# Side-chain substitutions in a minibinder against a Post-SET domain-containing protein

The target is a Post-SET domain-containing protein from Actinomycetota. Its binding site combines a helical face with neighbouring strands and loops, and mixes hydrophobic side chains with arginines. All structures and binding effects here come from computer prediction, not from experiment.

Target sequence: MNAELVRIATTEAIFRNVNERIAESAQRFDADEAEFVCECGDRSCTHRLETPLDDYERVRAKPTRFLLAPGHEDGAIEKVVEQRGRFQVVEKFERTVVATVRSLNPRKPKPA

Starting binder, 92 residues: GSSPSSRSEAYLRRLALDIFEYAEELEDPEELEIVFSAQFGLVHGEEVAEVVVSLSPEKREVVLRIIDRLIESGDPEMARKARRIRRAIERQ

This is the structural model for those sequences.
């Protein structure tokens, strides 16, 4: 197992968890958009991404899609699938990263 | 009714408190660093200092230790932001 790739994917999954809290708070304050954090693998990233909640929800509907600042993607693990000026959407393709972000998906249904 | 600007400030304060509480549940220092990077990106330095001072003494000590680690982390941008917040806390 590639521990370095697992650490990178875990970093991105933690940023995703922060964005889940941002989305929940924005909904409680009846906002249509929020300033999300960039979900790249750089632990020191502080970029903010103003994104409509509808766009954020579409990203979260697929566990392998992540919201990034333009230019923050790592071509070895992900590909840009949407580019929207102030933010972009990437899809993970590297096998270890895909498995890791899927296992850490905050919206994973519980077993019955 | 509240104005959009007042609601936005209440939203940011609530979000900062929720993220600090989430950070307290994390045991791994690297994960704590990630959450605080996100926090510094969302909240201006003076507002983060106000939130930290309003925490219980126990939670405030946790945040201060993390701020000190960020200052010594070797990331110059993060260290600069962390020093500003620490000084703002000390001025309270």
């Amino acid at each position: 197992m590639n521990a370095e790739l697992v650490r990178i994917a875990t970093t991105e999954a933690i940023f995703r968890n922060v964005n889940e809290r941002i989305a929940e708070s924005a909904q409680r304050f009846d906002a249509d958009e929020a300033e999300f954090v960039c979900e790249c693998g750089d632990r020191s990233c502080t970029h903010r991404l103003e994104t409509p909640l509808d766009d954020y929800e579409r990203v979260r509907a697929k566990p392998t899609r992540f919201l990034l600042a333009p230019g923050h993607e790592d071509g070895a693990i992900e590909k840009v699938v949407e580019q929207r000026g102030r933010f972009q959407v990437v899809e993970k393709f590297e096998r270890t990263v895909v498995a890791t972000v899927r296992s850490l998906n905050p919206r994973k249904p519980k077993p019955a | 009714g509240s104005s959009p600007s007042s609601r936005s400030e209440a939203y940011l304060r609530r979000l900062a408190l929720d993220i600090f509480e989430y950070a307290e549940e994390l045991e791994d220092p690297e994960e704590l660093e990630i959450v605080f990077s996100a926090q510094f990106g969302l909240v201006h330095g003076e507002e983060v200092a106000e939130v930290v001072v309003s925490l219980s003494p126990e939670k405030r000590e946790v945040v201060l230790r993390i701020i000190d680690r960020l200052i010594e982390s070797g990331d110059p941008e993060m260290a600069r932001k962390a020093r500003r917040i620490r000084r703002a806390i000390e001025r309270q």

Substitutions are always in the binder. Each variant is compared with the reference, the best design so far, which begins as the starting binder.

## Gly41Val

Q: Binder Gly41, in helix 2, hydrogen-bonds through its backbone to target Arg48. What does valine do here?

A: The variant is a better predicted binder and becomes the reference. Val41 packs against target Thr46 and Arg48, probably covering surface that glycine, with no side chain, leaves open.

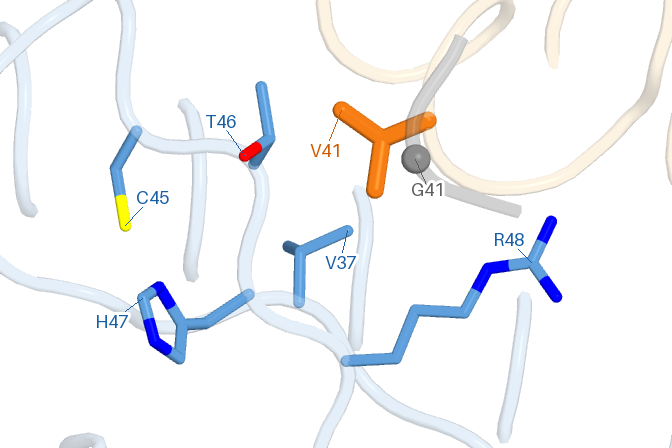
Gly41Val by target Thr46 and Arg48, with the old side chain gray, the new one orange and target residues blue. Dashes in these pictures mark polar contacts in a single prediction; the text counts only contacts that most of the models share.

## Tyr11Val

Q: Binder Tyr11, in helix 1, lies against target Ser25, Ala26 and Phe29. How does valine compare?

A: Predicted affinity is lower. Val11 reaches only target Phe29, suggesting that a small branched side chain cannot cover the patch as the ring does.

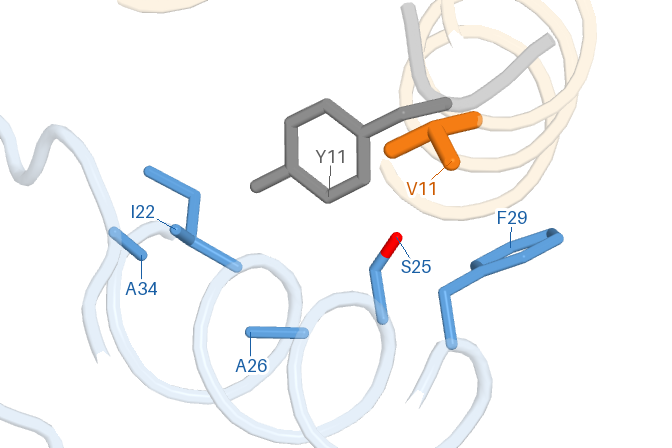
Tyr11Val with target Ser25, Ala26 and Phe29.

## Tyr22Asp + Glu31Val

Q: Binder Tyr22, in helix 1, hydrogen-bonds to target Asn17 and packs against it and Arg21. Binder Glu31, in helix 2, touches target Ile14. What follows from changing both?

A: The pair is predicted to be severely damaging. The model finds no reliable placement for the binder, so new contacts cannot be read. Losing the ring's packing is a plausible cause, but either substitution could be responsible.

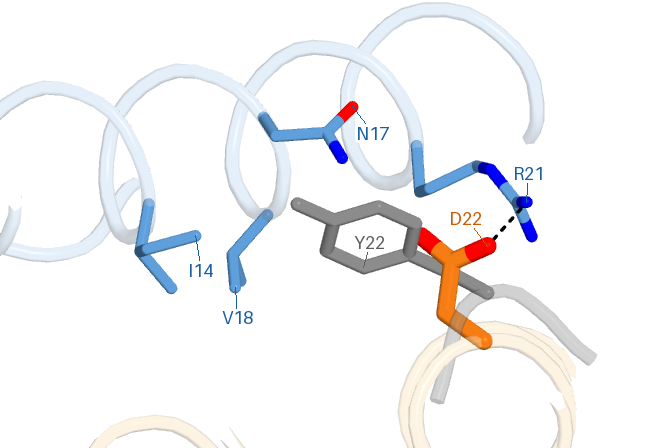
Tyr22Asp with target Asn17, Val18 and Arg21.

## Arg7Val

Q: Binder Arg7, in helix 1, forms a salt bridge with target Glu35 while sitting near the like-charged target Arg48. What is valine's effect?

A: It is predicted to be tolerated, with no clear gain, so the reference keeps arginine. Val7 makes no lasting target contact. The lost attraction and the relieved repulsion may roughly cancel.

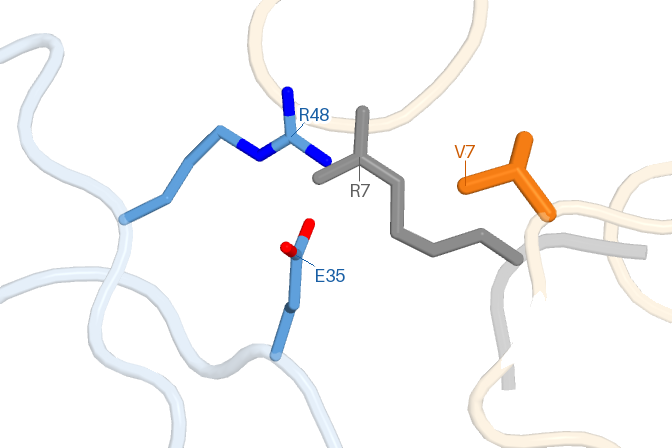
Arg7Val with target Glu35 and Arg48.

## Arg14Gln + Lys81Arg

Q: Binder Arg14, in helix 1, touches target Phe29 and the positively charged Arg28. Binder Lys81, in helix 5, has no steady target contact. How does this pair fare?

A: It is predicted to be advantageous, and both substitutions enter the reference. Gln14 still touches target Phe29, and its neutrality plausibly relieves repulsion from Arg28. Arg81, however, brings positive charge near target Arg48, and neither contribution is isolated.

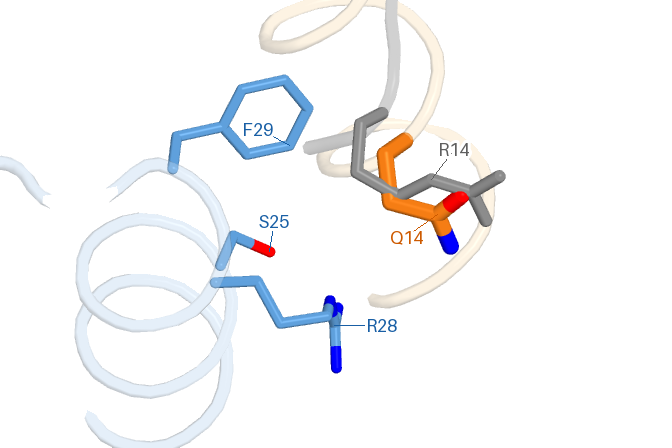
Arg14Gln with target Arg28 and Phe29.

## Leu15Tyr + Glu31Met

Q: Binder Leu15, in helix 1, packs against target Ile22, and binder Glu31 against target Ile14. What happens with tyrosine and methionine?

A: Predicted affinity is far lower. Tyr15 touches target Val18 and Ile22, and Met31 still meets Ile14, but binder Tyr22 and Val35 lose Val18. The larger ring may crowd out its neighbours, and removing the charge at position 31 may also cost something.

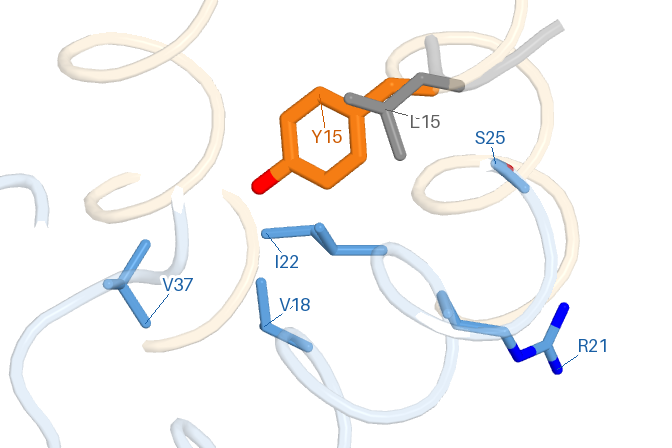
Leu15Tyr with target Val18 and Ile22.

## Tyr11Met + Arg81Met

Q: In the reference, binder Tyr11 rests on target Ser25 and Phe29, while binder Arg81 lies near target Arg48. What does methionine at both positions give?

A: The result is a poorer predicted binder. Met11 covers target Ser25, Ala26 and Phe29 and makes a backbone hydrogen bond to Ser25, while Met81 has no stable contact. Binder Asp18 loses hydrogen bonds to target Arg21 and Ser25. A flexible chain may seat helix 1 less well than a ring, though position 81 could contribute.

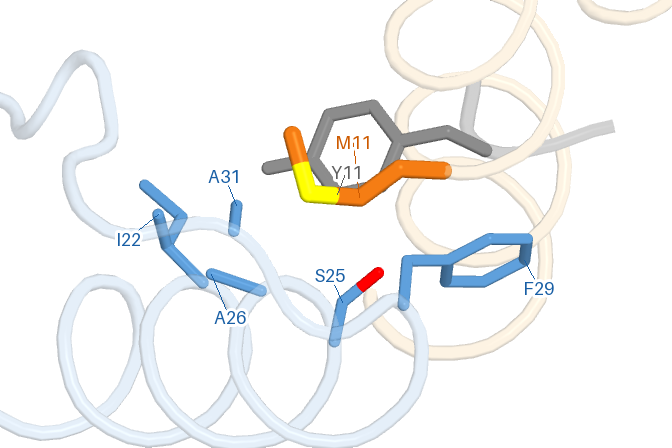
Tyr11Met with target Ser25, Ala26 and Phe29.

## Glu31Asp + Val51Ala

Q: Binder Glu31 touches target Ile14, and binder Val51, in helix 3, has no regular target contact. What comes of shortening both?

A: Predicted affinity is higher, and this variant becomes the reference. Asp31 stays against target Ile14 and adds a salt bridge to target Arg7, while Ala51 remains off the interface. Binder Tyr22 loses its hydrogen bond to target Asn17. The shorter acid may position its charge better, but an indirect effect of Ala51 cannot be excluded.

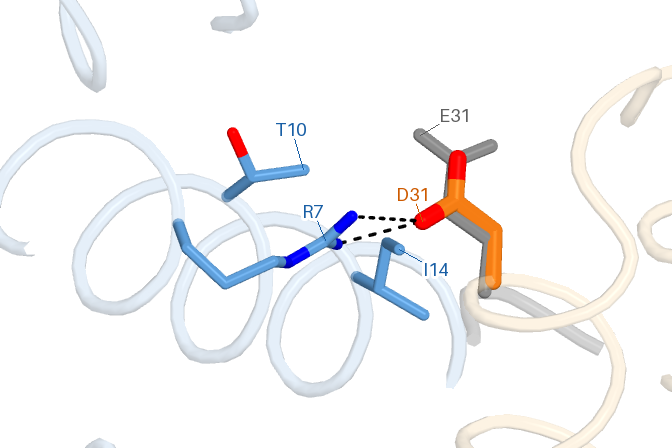
Glu31Asp with target Arg7 and Ile14.

## Glu33Gln + Ile34Thr

Q: In binder helix 2, Glu33 forms a salt bridge with target Arg43, and Ile34 packs against target Thr11, Ile14, Phe15 and Arg43. How do glutamine and threonine compare?

A: Predicted affinity is essentially unchanged, and the reference stays. Gln33 rests against target Arg43, and Thr34 retains Ile14 and Phe15. Binder Tyr22 and Leu26 gain contact with target Ile14, and binder Ser37 hydrogen-bonds to Arg43's backbone. These gains may offset the losses, which include salt bridges from binder Glu21 and Asp31.

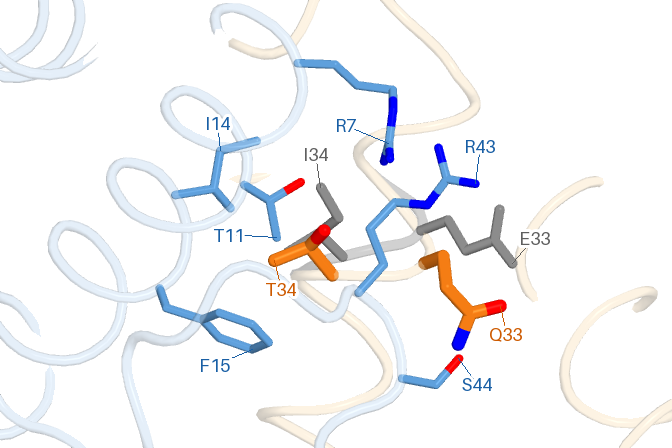
Glu33Gln + Ile34Thr with target Ile14, Phe15 and Arg43.

## Glu33Pro

Q: Binder Glu33 pairs with target Arg43. What is the effect of proline?

A: Proline is predicted to be damaging. It only grazes target Arg43, and neighbouring contacts rearrange, with binder Ala38 leaving target Phe15. Since the Gln33 variant gives up the same salt bridge without a net penalty, distortion of helix 2 is a likelier cause: proline lacks the backbone hydrogen that helices use.

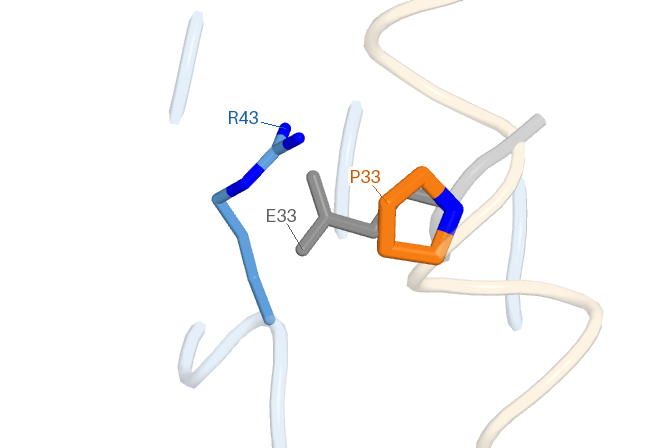
Glu33Pro with target Arg43.

## Gln14Asn + Glu21Ile

Q: In binder helix 1, Gln14 brushes target Arg28, and Glu21 forms a salt bridge with target Arg21. What do asparagine and isoleucine do?

A: This is a much poorer predicted binder. Asn14 touches target Phe29, but Ile21 has no lasting contact, and binder Asp18 loses its backbone hydrogen bond to target Arg21. Weaker engagement of that arginine is a plausible reason, although Asn14 may share responsibility.

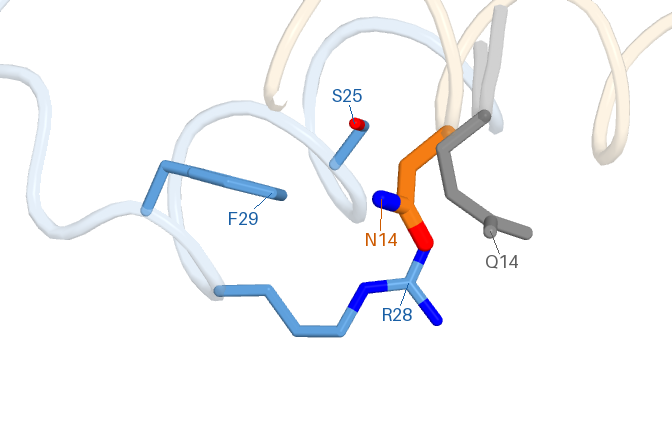
Gln14Asn with target Arg28 and Phe29.

## Tyr11Arg + Tyr22Leu

Q: Binder Tyr11 contacts target Ser25 and Phe29, and binder Tyr22 contacts target Asn17, Val18 and Arg21. What follows when both rings are replaced?

A: Predicted affinity falls sharply. Arg11 hydrogen-bonds to target Ser25 and touches Phe29, while Leu22 keeps the tyrosine's partners. Yet binder Asp18 and Glu21 lose their salt bridges to target Arg28 and Arg21, respectively. The rings may help align these polar contacts, and added positive charge may suit this arginine-rich face badly.

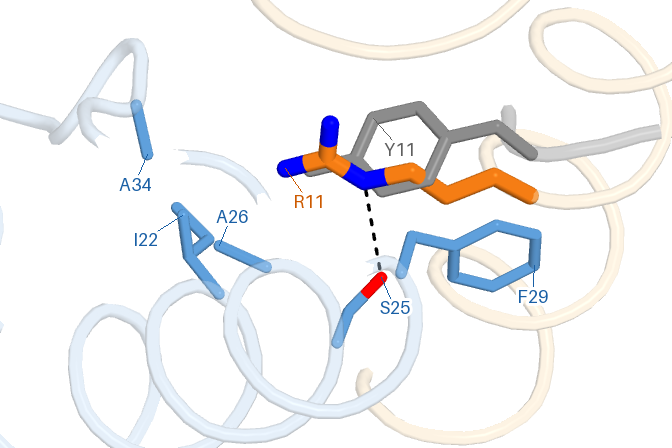
Tyr11Arg with target Ser25, Ala26 and Phe29.

## Glu21Asp + Asp28Trp

Q: Binder Glu21 pairs with target Arg21, while binder Asp28, in a loop, scarcely meets target Arg7. How does this combination perform?

A: The combination is predicted to be damaging. Neither Asp21 nor Trp28 holds a target contact, and binder Glu30 loses its salt bridge to target Arg43. Aspartate seems too short to reach target Arg21, though the tryptophan's share is unknown.

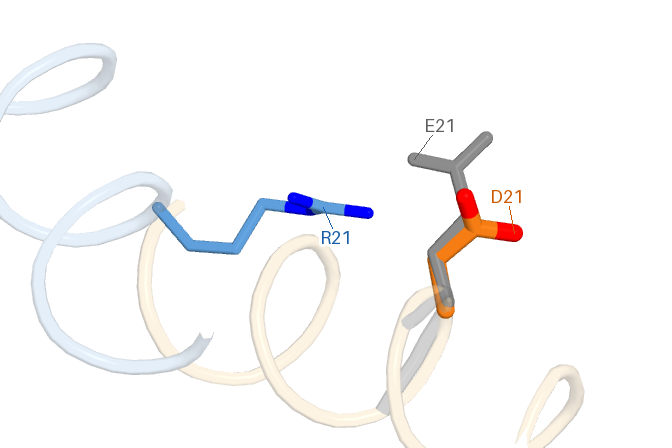
Glu21Asp with target Arg21.

## Glu25Asp

Q: Binder Glu25, in helix 1, also forms a salt bridge with target Arg21. What happens when this acid is shortened?

A: The variant is a poorer predicted binder. Asp25 makes no steady contact, and target Arg21 also loses its salt bridge with binder Glu21 and its hydrogen bond to the backbone of binder Asp18. Charge is unchanged, so reach probably matters here.

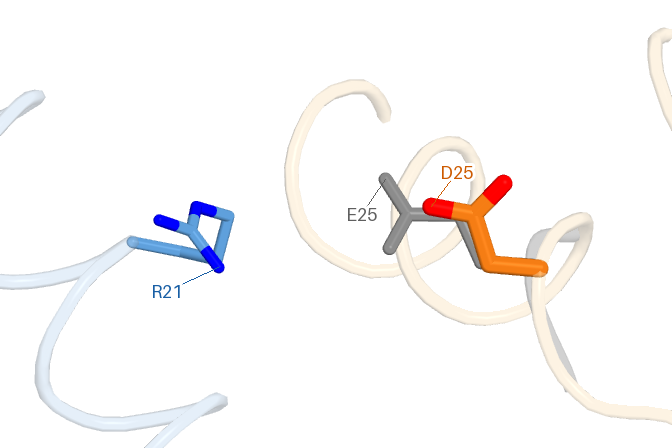
Glu25Asp with target Arg21.

## Tyr11Leu + Asp31Met

Q: Binder Tyr11 packs against target Ser25 and Phe29. Binder Asp31 touches target Ile14 and pairs with target Arg7. How do leucine and methionine fare?

A: Together they are predicted to be strongly damaging. Leu11 keeps the same partners, and Met31 keeps target Ile14 but cannot form the salt bridge. Losing the acid, the ring's shape or both may explain the drop.

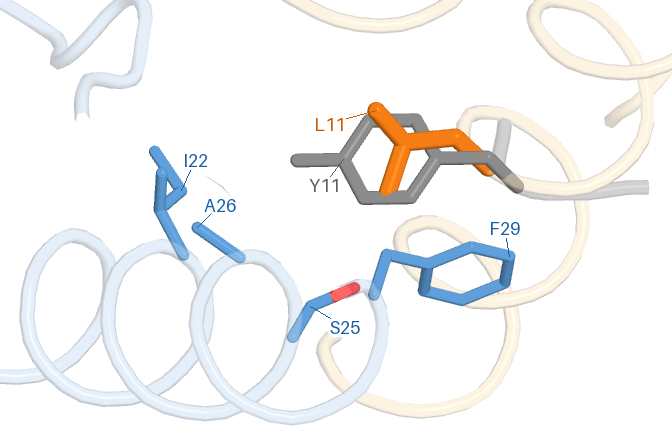
Tyr11Leu with target Ser25, Ala26 and Phe29.

## Ala10Leu + Asp18Asn

Q: In binder helix 1, Ala10 has no persistent target contact in the reference. Binder Asp18 pairs with target Arg28 and makes a backbone hydrogen bond to target Arg21. What do leucine and asparagine bring?

A: They give a better predicted binder, which becomes the reference. Leu10 reaches target Phe29. Asn18 trades the salt bridge for hydrogen bonds with target Arg21, Glu24 and Ser25. Its amide can both donate and accept hydrogen bonds, which probably suits these mixed partners, but the gain belongs to the pair.

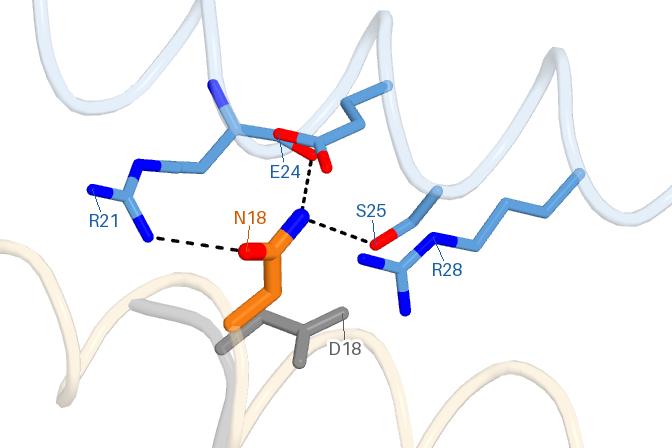
Asp18Asn with target Arg21, Glu24, Ser25 and Arg28.

## Tyr11His + Leu15Val

Q: Binder Tyr11 covers target Ser25, Ala26 and Phe29, and binder Leu15 touches target Ile22 and Ser25. What is the effect of smaller side chains at both?

A: Predicted affinity is much lower. His11 keeps the tyrosine's partners and adds hydrogen bonds to target Ser25 and Ala26's backbone, but Val15 retains only Ile22. Binder Asn18 and Glu21 lose polar contacts with target Arg21. Reduced bulk may shift helix 1 at a cost the new bonds do not repay.

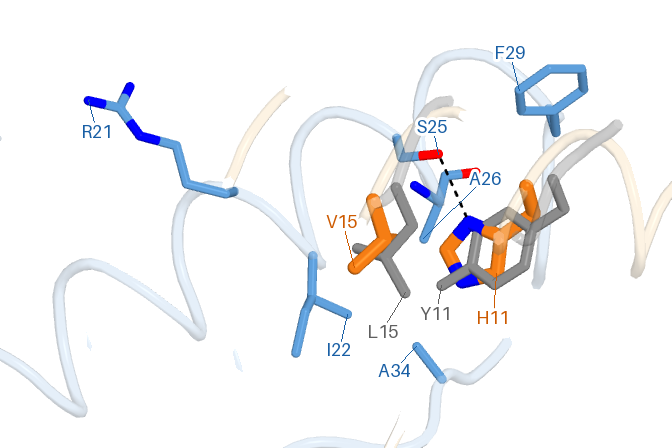
Tyr11His + Leu15Val with target Ile22, Ser25, Ala26 and Phe29.

## The best design

The best design carries Ala10Leu + Arg14Gln + Asp18Asn + Glu31Asp + Gly41Val + Val51Ala + Lys81Arg. It is a far better predicted binder than the start, and its interface is modelled with confidence.

Final sequence: GSSPSSRSELYLRQLALNIFEYAEELEDPEDLEIVFSAQFVLVHGEEVAEAVVSLSPEKREVVLRIIDRLIESGDPEMARRARRIRRAIERQ

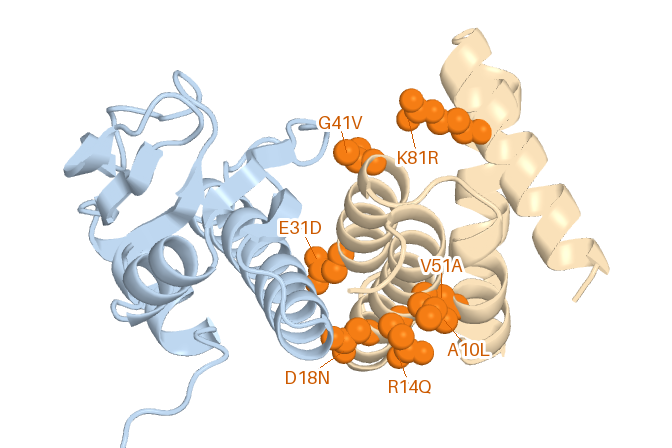
The final complex, with the target pale blue, the binder pale orange and side chains that differ from the start as orange spheres.

## What this target wants from a binder

Along binder helix 1, the predictions favor hydrophobic cover for target Val18, Ile22 and Phe29, supplied by Leu10, Tyr11, Leu15, Ile19 and Tyr22. Every variant replacing Tyr11, Leu15 or Tyr22 is a poorer predicted binder, although only Tyr11Val stands alone. The favored polar arrangement has neutral Gln14 near target Arg28, Asn18 among target Arg21, Glu24 and Ser25, and long acids at binder positions 21 and 25 reaching target Arg21.

Along binder helix 2, the predictions favor acids at positions 30 and 31 facing target Arg7 and Arg43. Binder Ile34, Val35, Ala38 and Leu42 pack across the hydrophobic surface from target Ile14 and Phe15 to Val37, while binder Val41 covers target Thr46 and Arg48. Binder positions 7, 33 and 34 allow some variation.

The predictions disfavor proline at binder position 33, shortened acids opposite target Arg21 and, on the evidence of paired substitutions, hydrophobic residues at binder positions 21 and 31. Keeping a residue's own contacts is no guarantee, since several poorer predicted binders do so while disturbing those of its neighbours.